# Swapping side chains on a minibinder for an RlpA family protein

The target is a septal ring lytic transglycosylase of the RlpA family from Nitrobacteraceae, possibly just one domain of it.

Target sequence: MRLITSRICSWVFGGLLLSALSPHAFAGDVASYYGSESGTHTANGERFDPLGRTCAHRTYPFGTLLRVTYRGRTAVCRVNDRGPSHRLQPPRTLDVSLGIARSLDLVAAGVGPVTIEVVP

Starting minibinder: MYKYMKYALRMVKYFRKKGVSKKAAKALFEKFMTTEGFQSLPKEDKRDLRFAFHYFAGRIYKDLQ

Every structure here, and every verdict on whether a swap helps, hurts or preserves binding, is computed rather than measured.

## Step 1: histidine in place of Arg47

With histidine in place of Arg47 in the binder's fourth helix, the design is expected to be a far weaker binder. The arginine rests against the target's Tyr34, forms a salt bridge with Asp81, and hydrogen bonds to Ser38 and the backbone of Arg82. The variant cannot be placed reliably on the target, probably because a shorter, mostly neutral histidine lacks the reach and charge for that network. Arg47 stays.

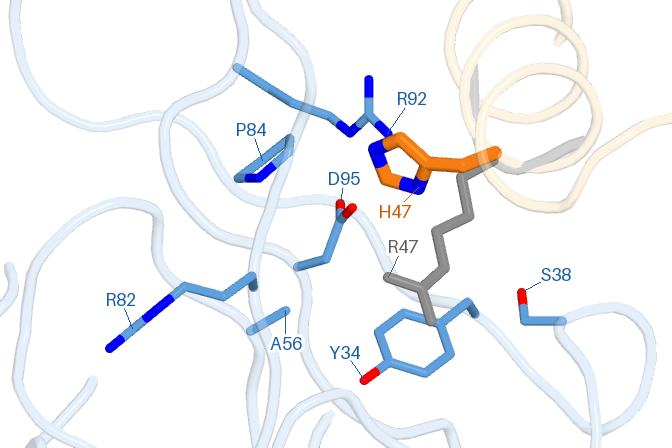
Histidine in place of Arg47, overlaid on the earlier pose near target Tyr34, Ser38 and Arg82, with the old side chain gray, the new one orange and target residues blue. Throughout, dashed lines are the polar contacts of just the one model drawn; the text counts only contacts that most of the models share.

## Step 2: tyrosine in place of Lys22, glutamine in place of Glu44

Putting tyrosine in place of Lys22 and glutamine in place of Glu44 improves the modelled interface. In the second helix, Lys22 has no lasting target contact, while tyrosine grazes the target's Ala108 and Ala109. In the fourth, Glu44's backbone hydrogen bond to target Arg87 gives way to a bond from glutamine to the backbone of Ser85. The binder's Arg50 also gains a bond to the backbone of target Tyr33. Neither swap can claim the credit alone, and both enter the working design.

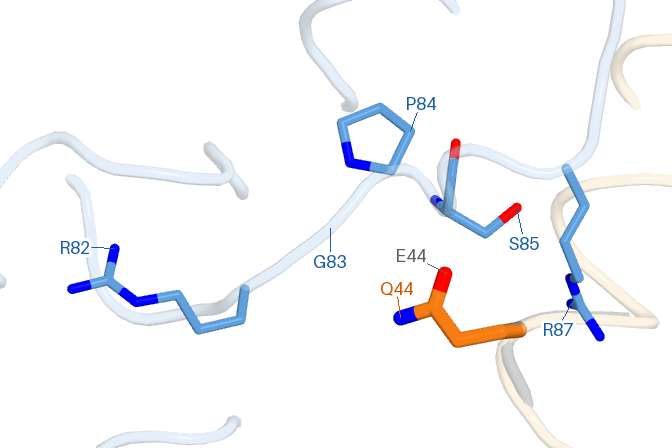
Glutamine in place of Glu44 near target Ser85 and Arg87, with the old binder overlaid on the new pose.

## Step 3: arginine in place of Lys26

Arginine in place of Lys26, in the second helix, leaves predicted binding about the same. Lysine hydrogen bonds to the backbone of target Ala108, whereas arginine leans against that residue. The pose shifts, with the binder's Tyr22 picking up a bond to Ala108 and its His54 losing one to Ala109. Gains and losses seem to cancel, and lysine remains.

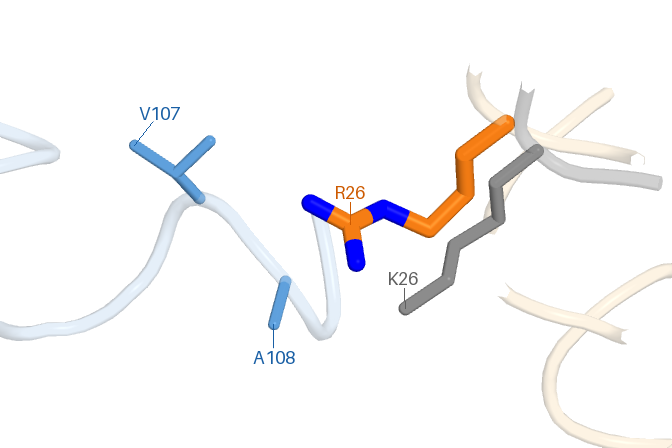
Arginine in place of Lys26, beside target Val107 and Ala108.

## Step 4: methionine in place of Phe51

The calculation strongly disfavors methionine in place of Phe51. This fourth-helix ring nestles among the target's Ser32, Leu88, Arg92 and Val111, and with methionine no dependable pose emerges. Both side chains are hydrophobic, so the site likely needs the broad, rigid face of a ring. The swap is dropped.

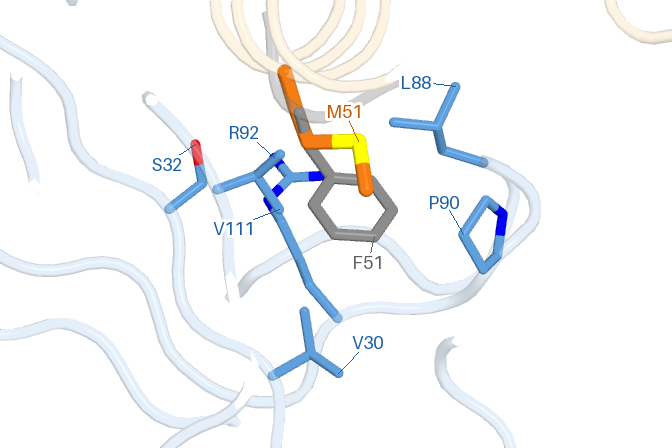
Methionine in place of Phe51, among target Ser32, Leu88, Arg92 and Val111.

## Step 5: glutamate in place of Lys13

Glutamate in place of Lys13 makes little difference to the modelled interface. Neither residue keeps contact with the target from this spot in the first helix, which probably explains why reversing the charge is tolerated. The working design keeps lysine.

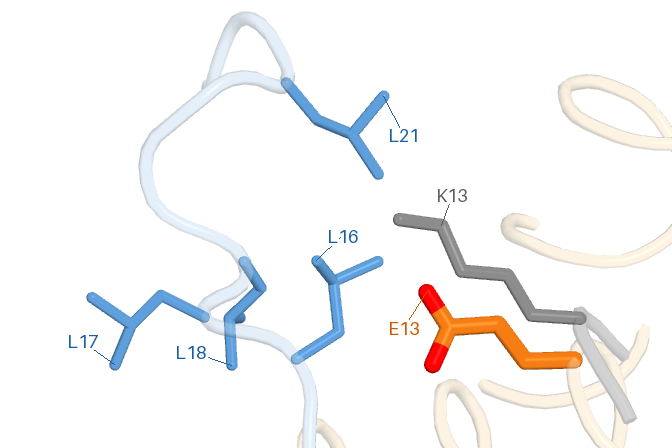
Glutamate in place of Lys13, with target Leu16, Leu17, Leu18 and Leu21.

## Step 6: phenylalanine in place of Met5, methionine in place of Tyr22

A design with phenylalanine in place of Met5 and methionine in place of Tyr22 is expected to be a weaker binder. Met5, in the first helix, touches target Leu88, and phenylalanine extends that contact to Gln89 and Pro90. Methionine at 22 gives up the tyrosine's light touch on target Ala108 and Ala109. Either swap could be responsible, and neither is kept.

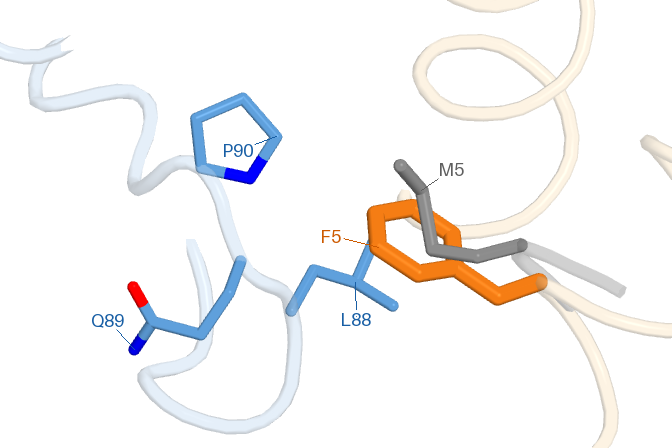
Phenylalanine in place of Met5, near target Leu88, Gln89 and Pro90.

## Step 7: tyrosine in place of Phe51

Tyrosine in place of Phe51 is favored by the calculation. The ring still sits against the target's Ser32, Leu88, Arg92 and Val111, and now also hydrogen bonds to the backbone of Pro90. The binder's Arg47 settles against target Ser38 as well. The gain plausibly comes from a hydroxyl that finds a partner without sacrificing aromatic packing. Tyr51 joins the working design.

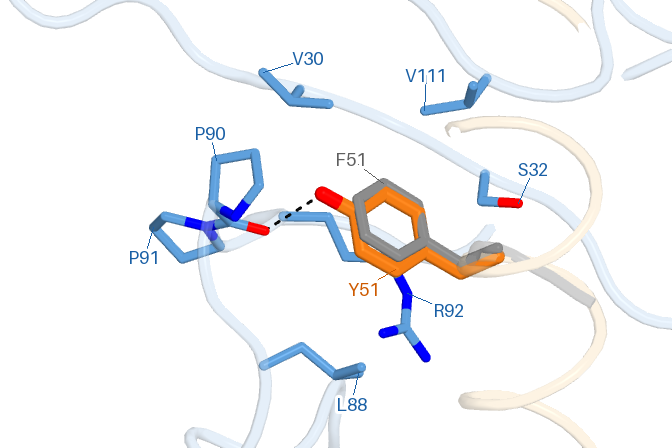
Tyrosine in place of Phe51, among target Ser32, Leu88, Pro90, Arg92 and Val111.

## Step 8: leucine in place of Tyr22

With leucine in place of Tyr22, predicted binding holds roughly steady. The tyrosine only skims target Ala108 and Ala109, and leucine makes no persistent contact, so that touch appears to be worth little. Tyrosine stays.

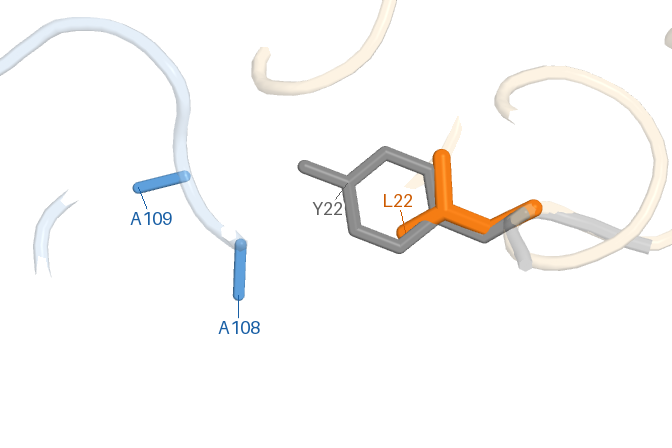
Leucine in place of Tyr22, near target Ala108 and Ala109.

## Step 9: isoleucine in place of Tyr55

The modelled interface deteriorates sharply with isoleucine in place of Tyr55. This fourth-helix tyrosine lies against target Pro90, and isoleucine touches both Pro90 and Val111. Further along the helix, however, the binder's Asp45 and Asp48 lose their salt bridges to target Arg87, and Gln44 loses a bond it now makes to the backbone of Arg82. Trading a flat ring for a branched side chain may change how the whole helix sits. Tyr55 is retained.

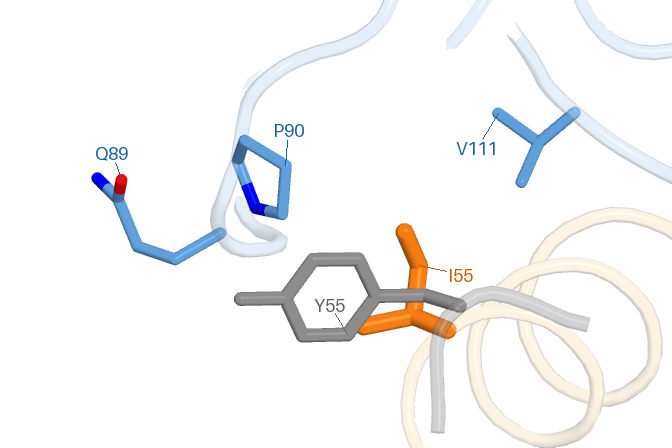
Isoleucine in place of Tyr55, beside target Pro90 and Val111.

## Step 10: leucine in place of Lys43

Leucine in place of Lys43 is expected to give a much weaker binder. From the fourth helix, lysine lies along target Ser38 and hydrogen bonds to the backbone of His41. Leucine's side chain cannot make that bond and contacts Glu37 instead. The binder's Met33 also loses touch with target Glu37, and its Arg47 loses the bond to Ser38. This polar loop seems to need lysine's long reach and charged tip, so Lys43 stays.

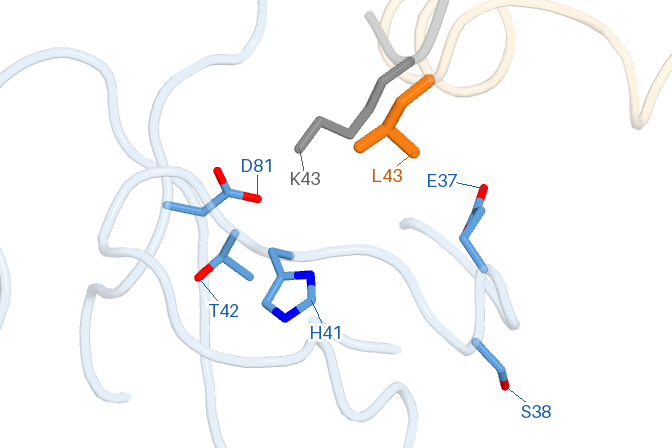
Leucine in place of Lys43, near target Glu37, Ser38 and His41.

## Step 11: leucine in place of Lys26, arginine in place of Lys46

Together, leucine in place of Lys26 and arginine in place of Lys46 are disfavored by the calculation. Leucine touches target Ala108 without lysine's backbone bond, though the binder's Tyr22 gains one there. Arginine, in the fourth helix, keeps Lys46's bond to the backbone of target Glu37 but no longer packs against that residue. The binder's Gln44 shifts its bonding from target Arg82 to Arg87, and Arg50 loses its bond to the backbone of target Tyr33. The cost cannot be divided between the swaps, and both are discarded.

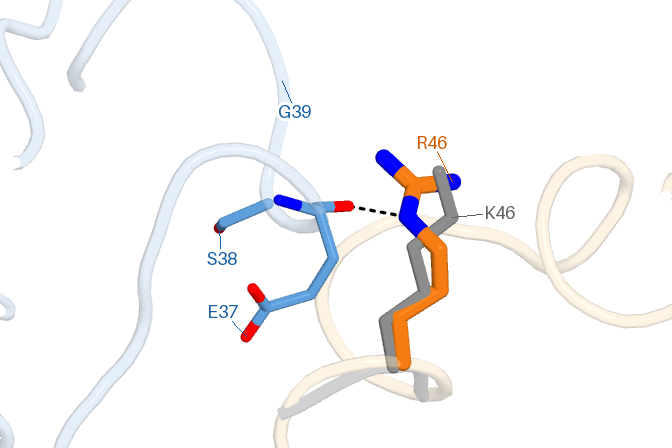
Arginine in place of Lys46, near target Glu37, Ser38 and Gly39.

## Step 12: glutamate in place of Lys3, phenylalanine in place of Tyr51

With glutamate in place of Lys3 and phenylalanine in place of Tyr51, the modelled interface deteriorates. Position 3, in the first helix, has no stable target contact either way. Phenylalanine keeps the ring's packing but loses the bond to target Pro90, and the pose moves. Given step 7, the missing hydroxyl is the likelier cause, though the charge reversal may contribute. Neither swap is carried forward.

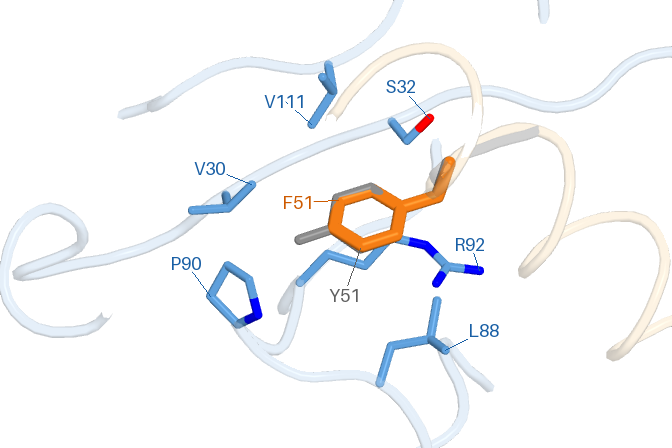
Phenylalanine in place of Tyr51 near target Leu88, Pro90 and Arg92, with the old binder overlaid on the new pose.

## Step 13: histidine in place of Lys43, glutamate in place of Asp48

Histidine in place of Lys43, combined with glutamate in place of Asp48, is expected to make a far weaker binder. No trustworthy pose is found. Besides Lys43's hold on target Ser38 and His41, the swaps put at risk a fourth-helix hub: Asp48 pairs with the target's Arg87 and Arg92, hydrogen bonds to Ser85 and touches Leu88. Glutamate keeps the charge but adds length, which might not fit, although either swap could explain the result. Both are dropped.

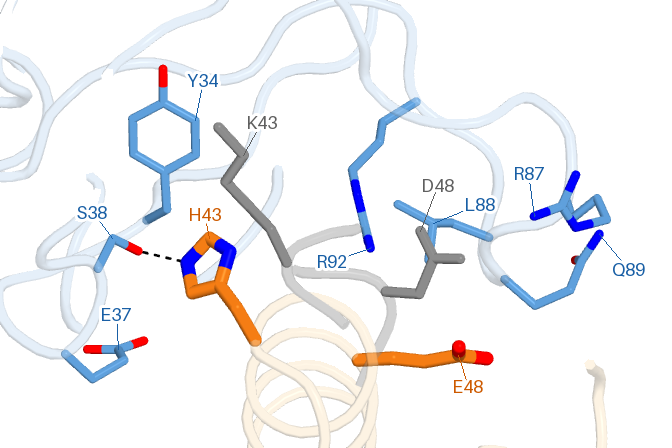
Histidine in place of Lys43 and glutamate in place of Asp48, with target Glu37, Ser38, Arg87 and Arg92.

## Step 14: histidine in place of Lys43

On its own, histidine in place of Lys43 is heavily disfavored by the calculation. The pose is again uncertain, presumably because histidine, like leucine, cannot reproduce lysine's reach to the backbone of target His41. This swap is enough to account for step 13, leaving the effect of glutamate at 48 unknown. Lys43 remains.

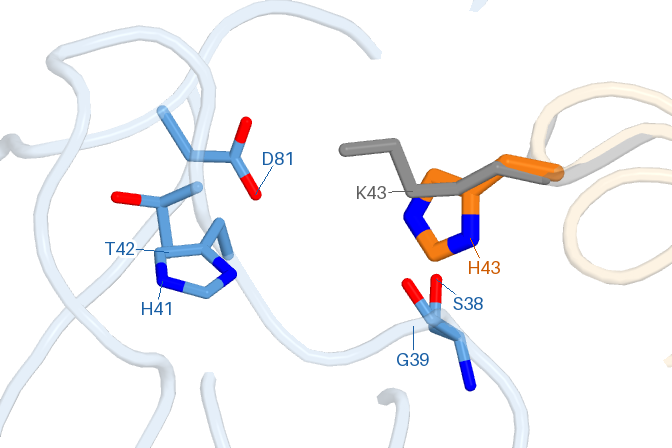
Histidine in place of Lys43, overlaid on the earlier pose near target Ser38, His41 and Asp81.

## Step 15: alanine in place of Asp45, phenylalanine in place of Tyr55

Alanine in place of Asp45 and phenylalanine in place of Tyr55 make the modelled interface deteriorate badly, leaving no convincing pose. Alanine removes the fourth-helix carboxylate that pairs with target Arg87. Phenylalanine retains the ring that lay against target Pro90 and sheds only a hydroxyl. The lost charge looks more suspect, but this step cannot separate them. The working design is unchanged.

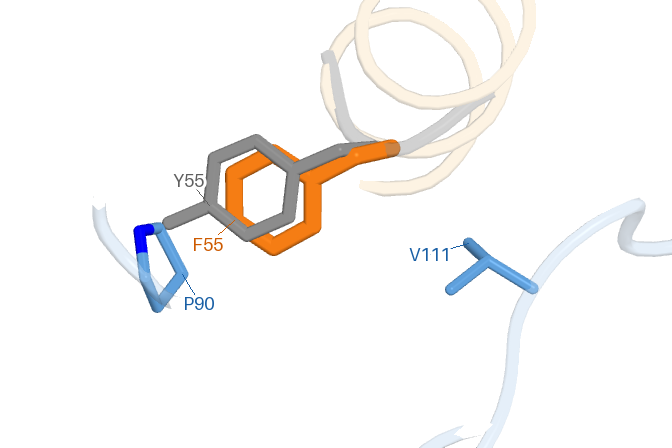
Phenylalanine in place of Tyr55, overlaid on the earlier pose near target Pro90 and Val111.

## Step 16: isoleucine in place of His54

With isoleucine in place of His54, a much weaker binder is expected. The fourth-helix histidine lies across the target's Ala109, Gly110 and Val111 and hydrogen bonds to the backbone of Ala109. Isoleucine touches only Gly110. The binder's Lys26 also loses its bond to target Ala108, and new contacts, including a salt bridge from Lys43 to target Asp81, do not compensate. A flat, polar ring apparently suits this exposed backbone better, and His54 stays.

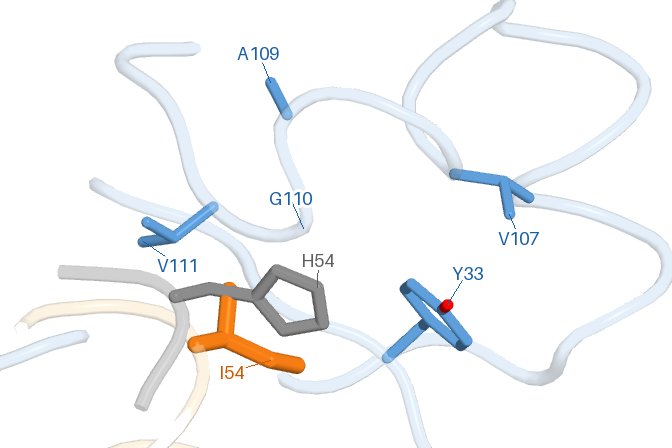
Isoleucine in place of His54, beside target Ala109, Gly110 and Val111.

## Step 17: methionine in place of Phe38, arginine in place of Lys46

The calculation strongly disfavors methionine in place of Phe38 paired with arginine in place of Lys46. Phe38, in the third helix, and Lys46 both contact target Glu37, and the variant has no reliable pose. Arginine at 46 also featured in the disfavored step 11, but it is never tested alone, so the blame stays unassigned. Neither swap is kept.

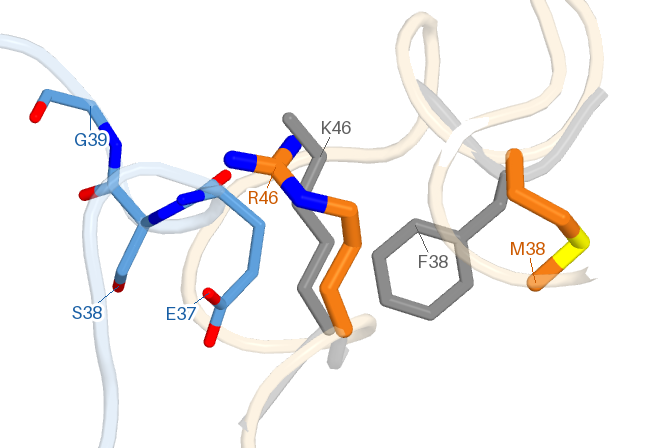
Methionine in place of Phe38 and arginine in place of Lys46, overlaid on the earlier pose near target Glu37 and Ser38.

## Step 18: glycine in place of Asp45

Glycine in place of Asp45 causes a steep deterioration in the modelled interface, with no credible pose. It removes the salt bridge to target Arg87 and may also loosen the helix. Alanine suits helices well, yet step 15 fared similarly, which points to the lost carboxylate as a shared cause. Asp45 is retained.

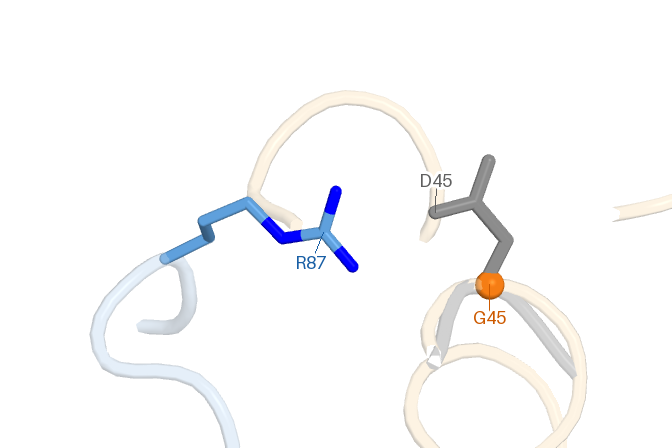
Glycine in place of Asp45, overlaid on the earlier pose near target Arg87.

## Step 19: asparagine in place of Tyr2

Asparagine in place of Tyr2 is expected to make a stronger binder. From the binder's N-terminal loop, tyrosine hydrogen bonds to target Arg87 and rests against Arg87 and Leu88. Asparagine keeps only the Leu88 contact, so the contacts do not explain the gain. Asn2 enters the working design.

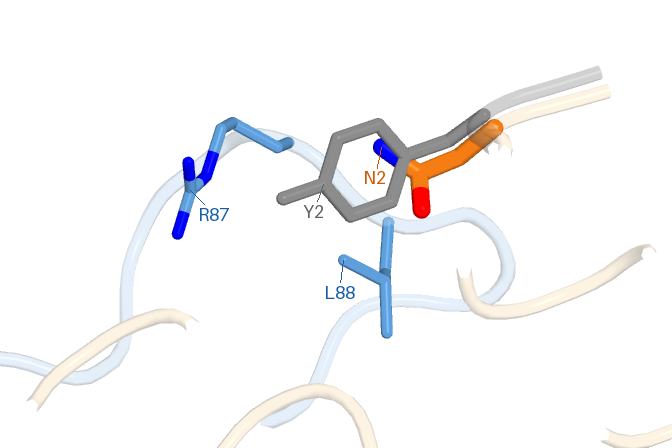
Asparagine in place of Tyr2, near target Arg87 and Leu88.

## The resulting design

The best design carries asparagine in place of Tyr2, tyrosine in place of Lys22, glutamine in place of Glu44 and tyrosine in place of Phe51. Its interface is modelled with confidence, and the calculation favors it over the start by a wide margin.

Final sequence: MNKYMKYALRMVKYFRKKGVSYKAAKALFEKFMTTEGFQSLPKQDKRDLRYAFHYFAGRIYKDLQ

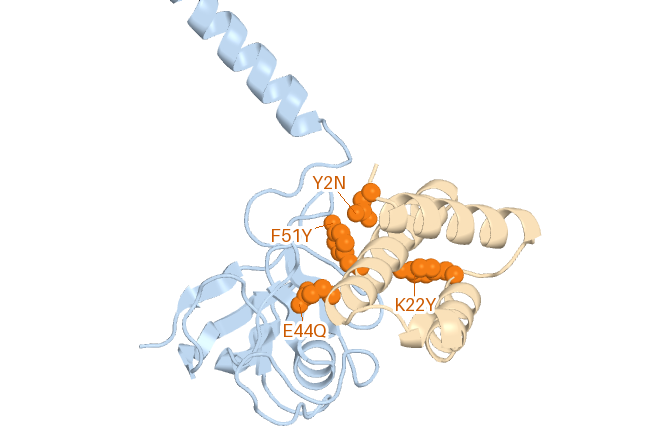
The whole final complex, with the target pale blue, the binder pale orange and side chains that differ from the start as orange spheres.

## What this target wants from a binder

The predictions favor an interface carried by the binder's fourth helix. One end needs long, positive side chains: Lys43 reaching target Ser38 and His41, and Arg47 pairing with Asp81. Alongside them, acidic Asp45 meets target Arg87. Asp48 bridges target Arg87 and Arg92, and Arg50 engages target Tyr33 and Glu37, though neither is tested alone.

Further along, the predictions favor rings. Tyr51 packs among target Ser32, Leu88, Arg92 and Val111 while bonding to the backbone of Pro90, His54 covers target Ala109 to Val111, and Tyr55 lies against Pro90. Binder positions 2, 13, 22 and 26 appear more forgiving.

The calculations argue against shortening or neutralizing the side chains at 43, 45 and 47, and against aliphatic replacements for the rings at 51, 54 and 55. They also caution against chasing extra local contacts, since a swap that touches more of the target can still disturb the salt bridges elsewhere on the helix.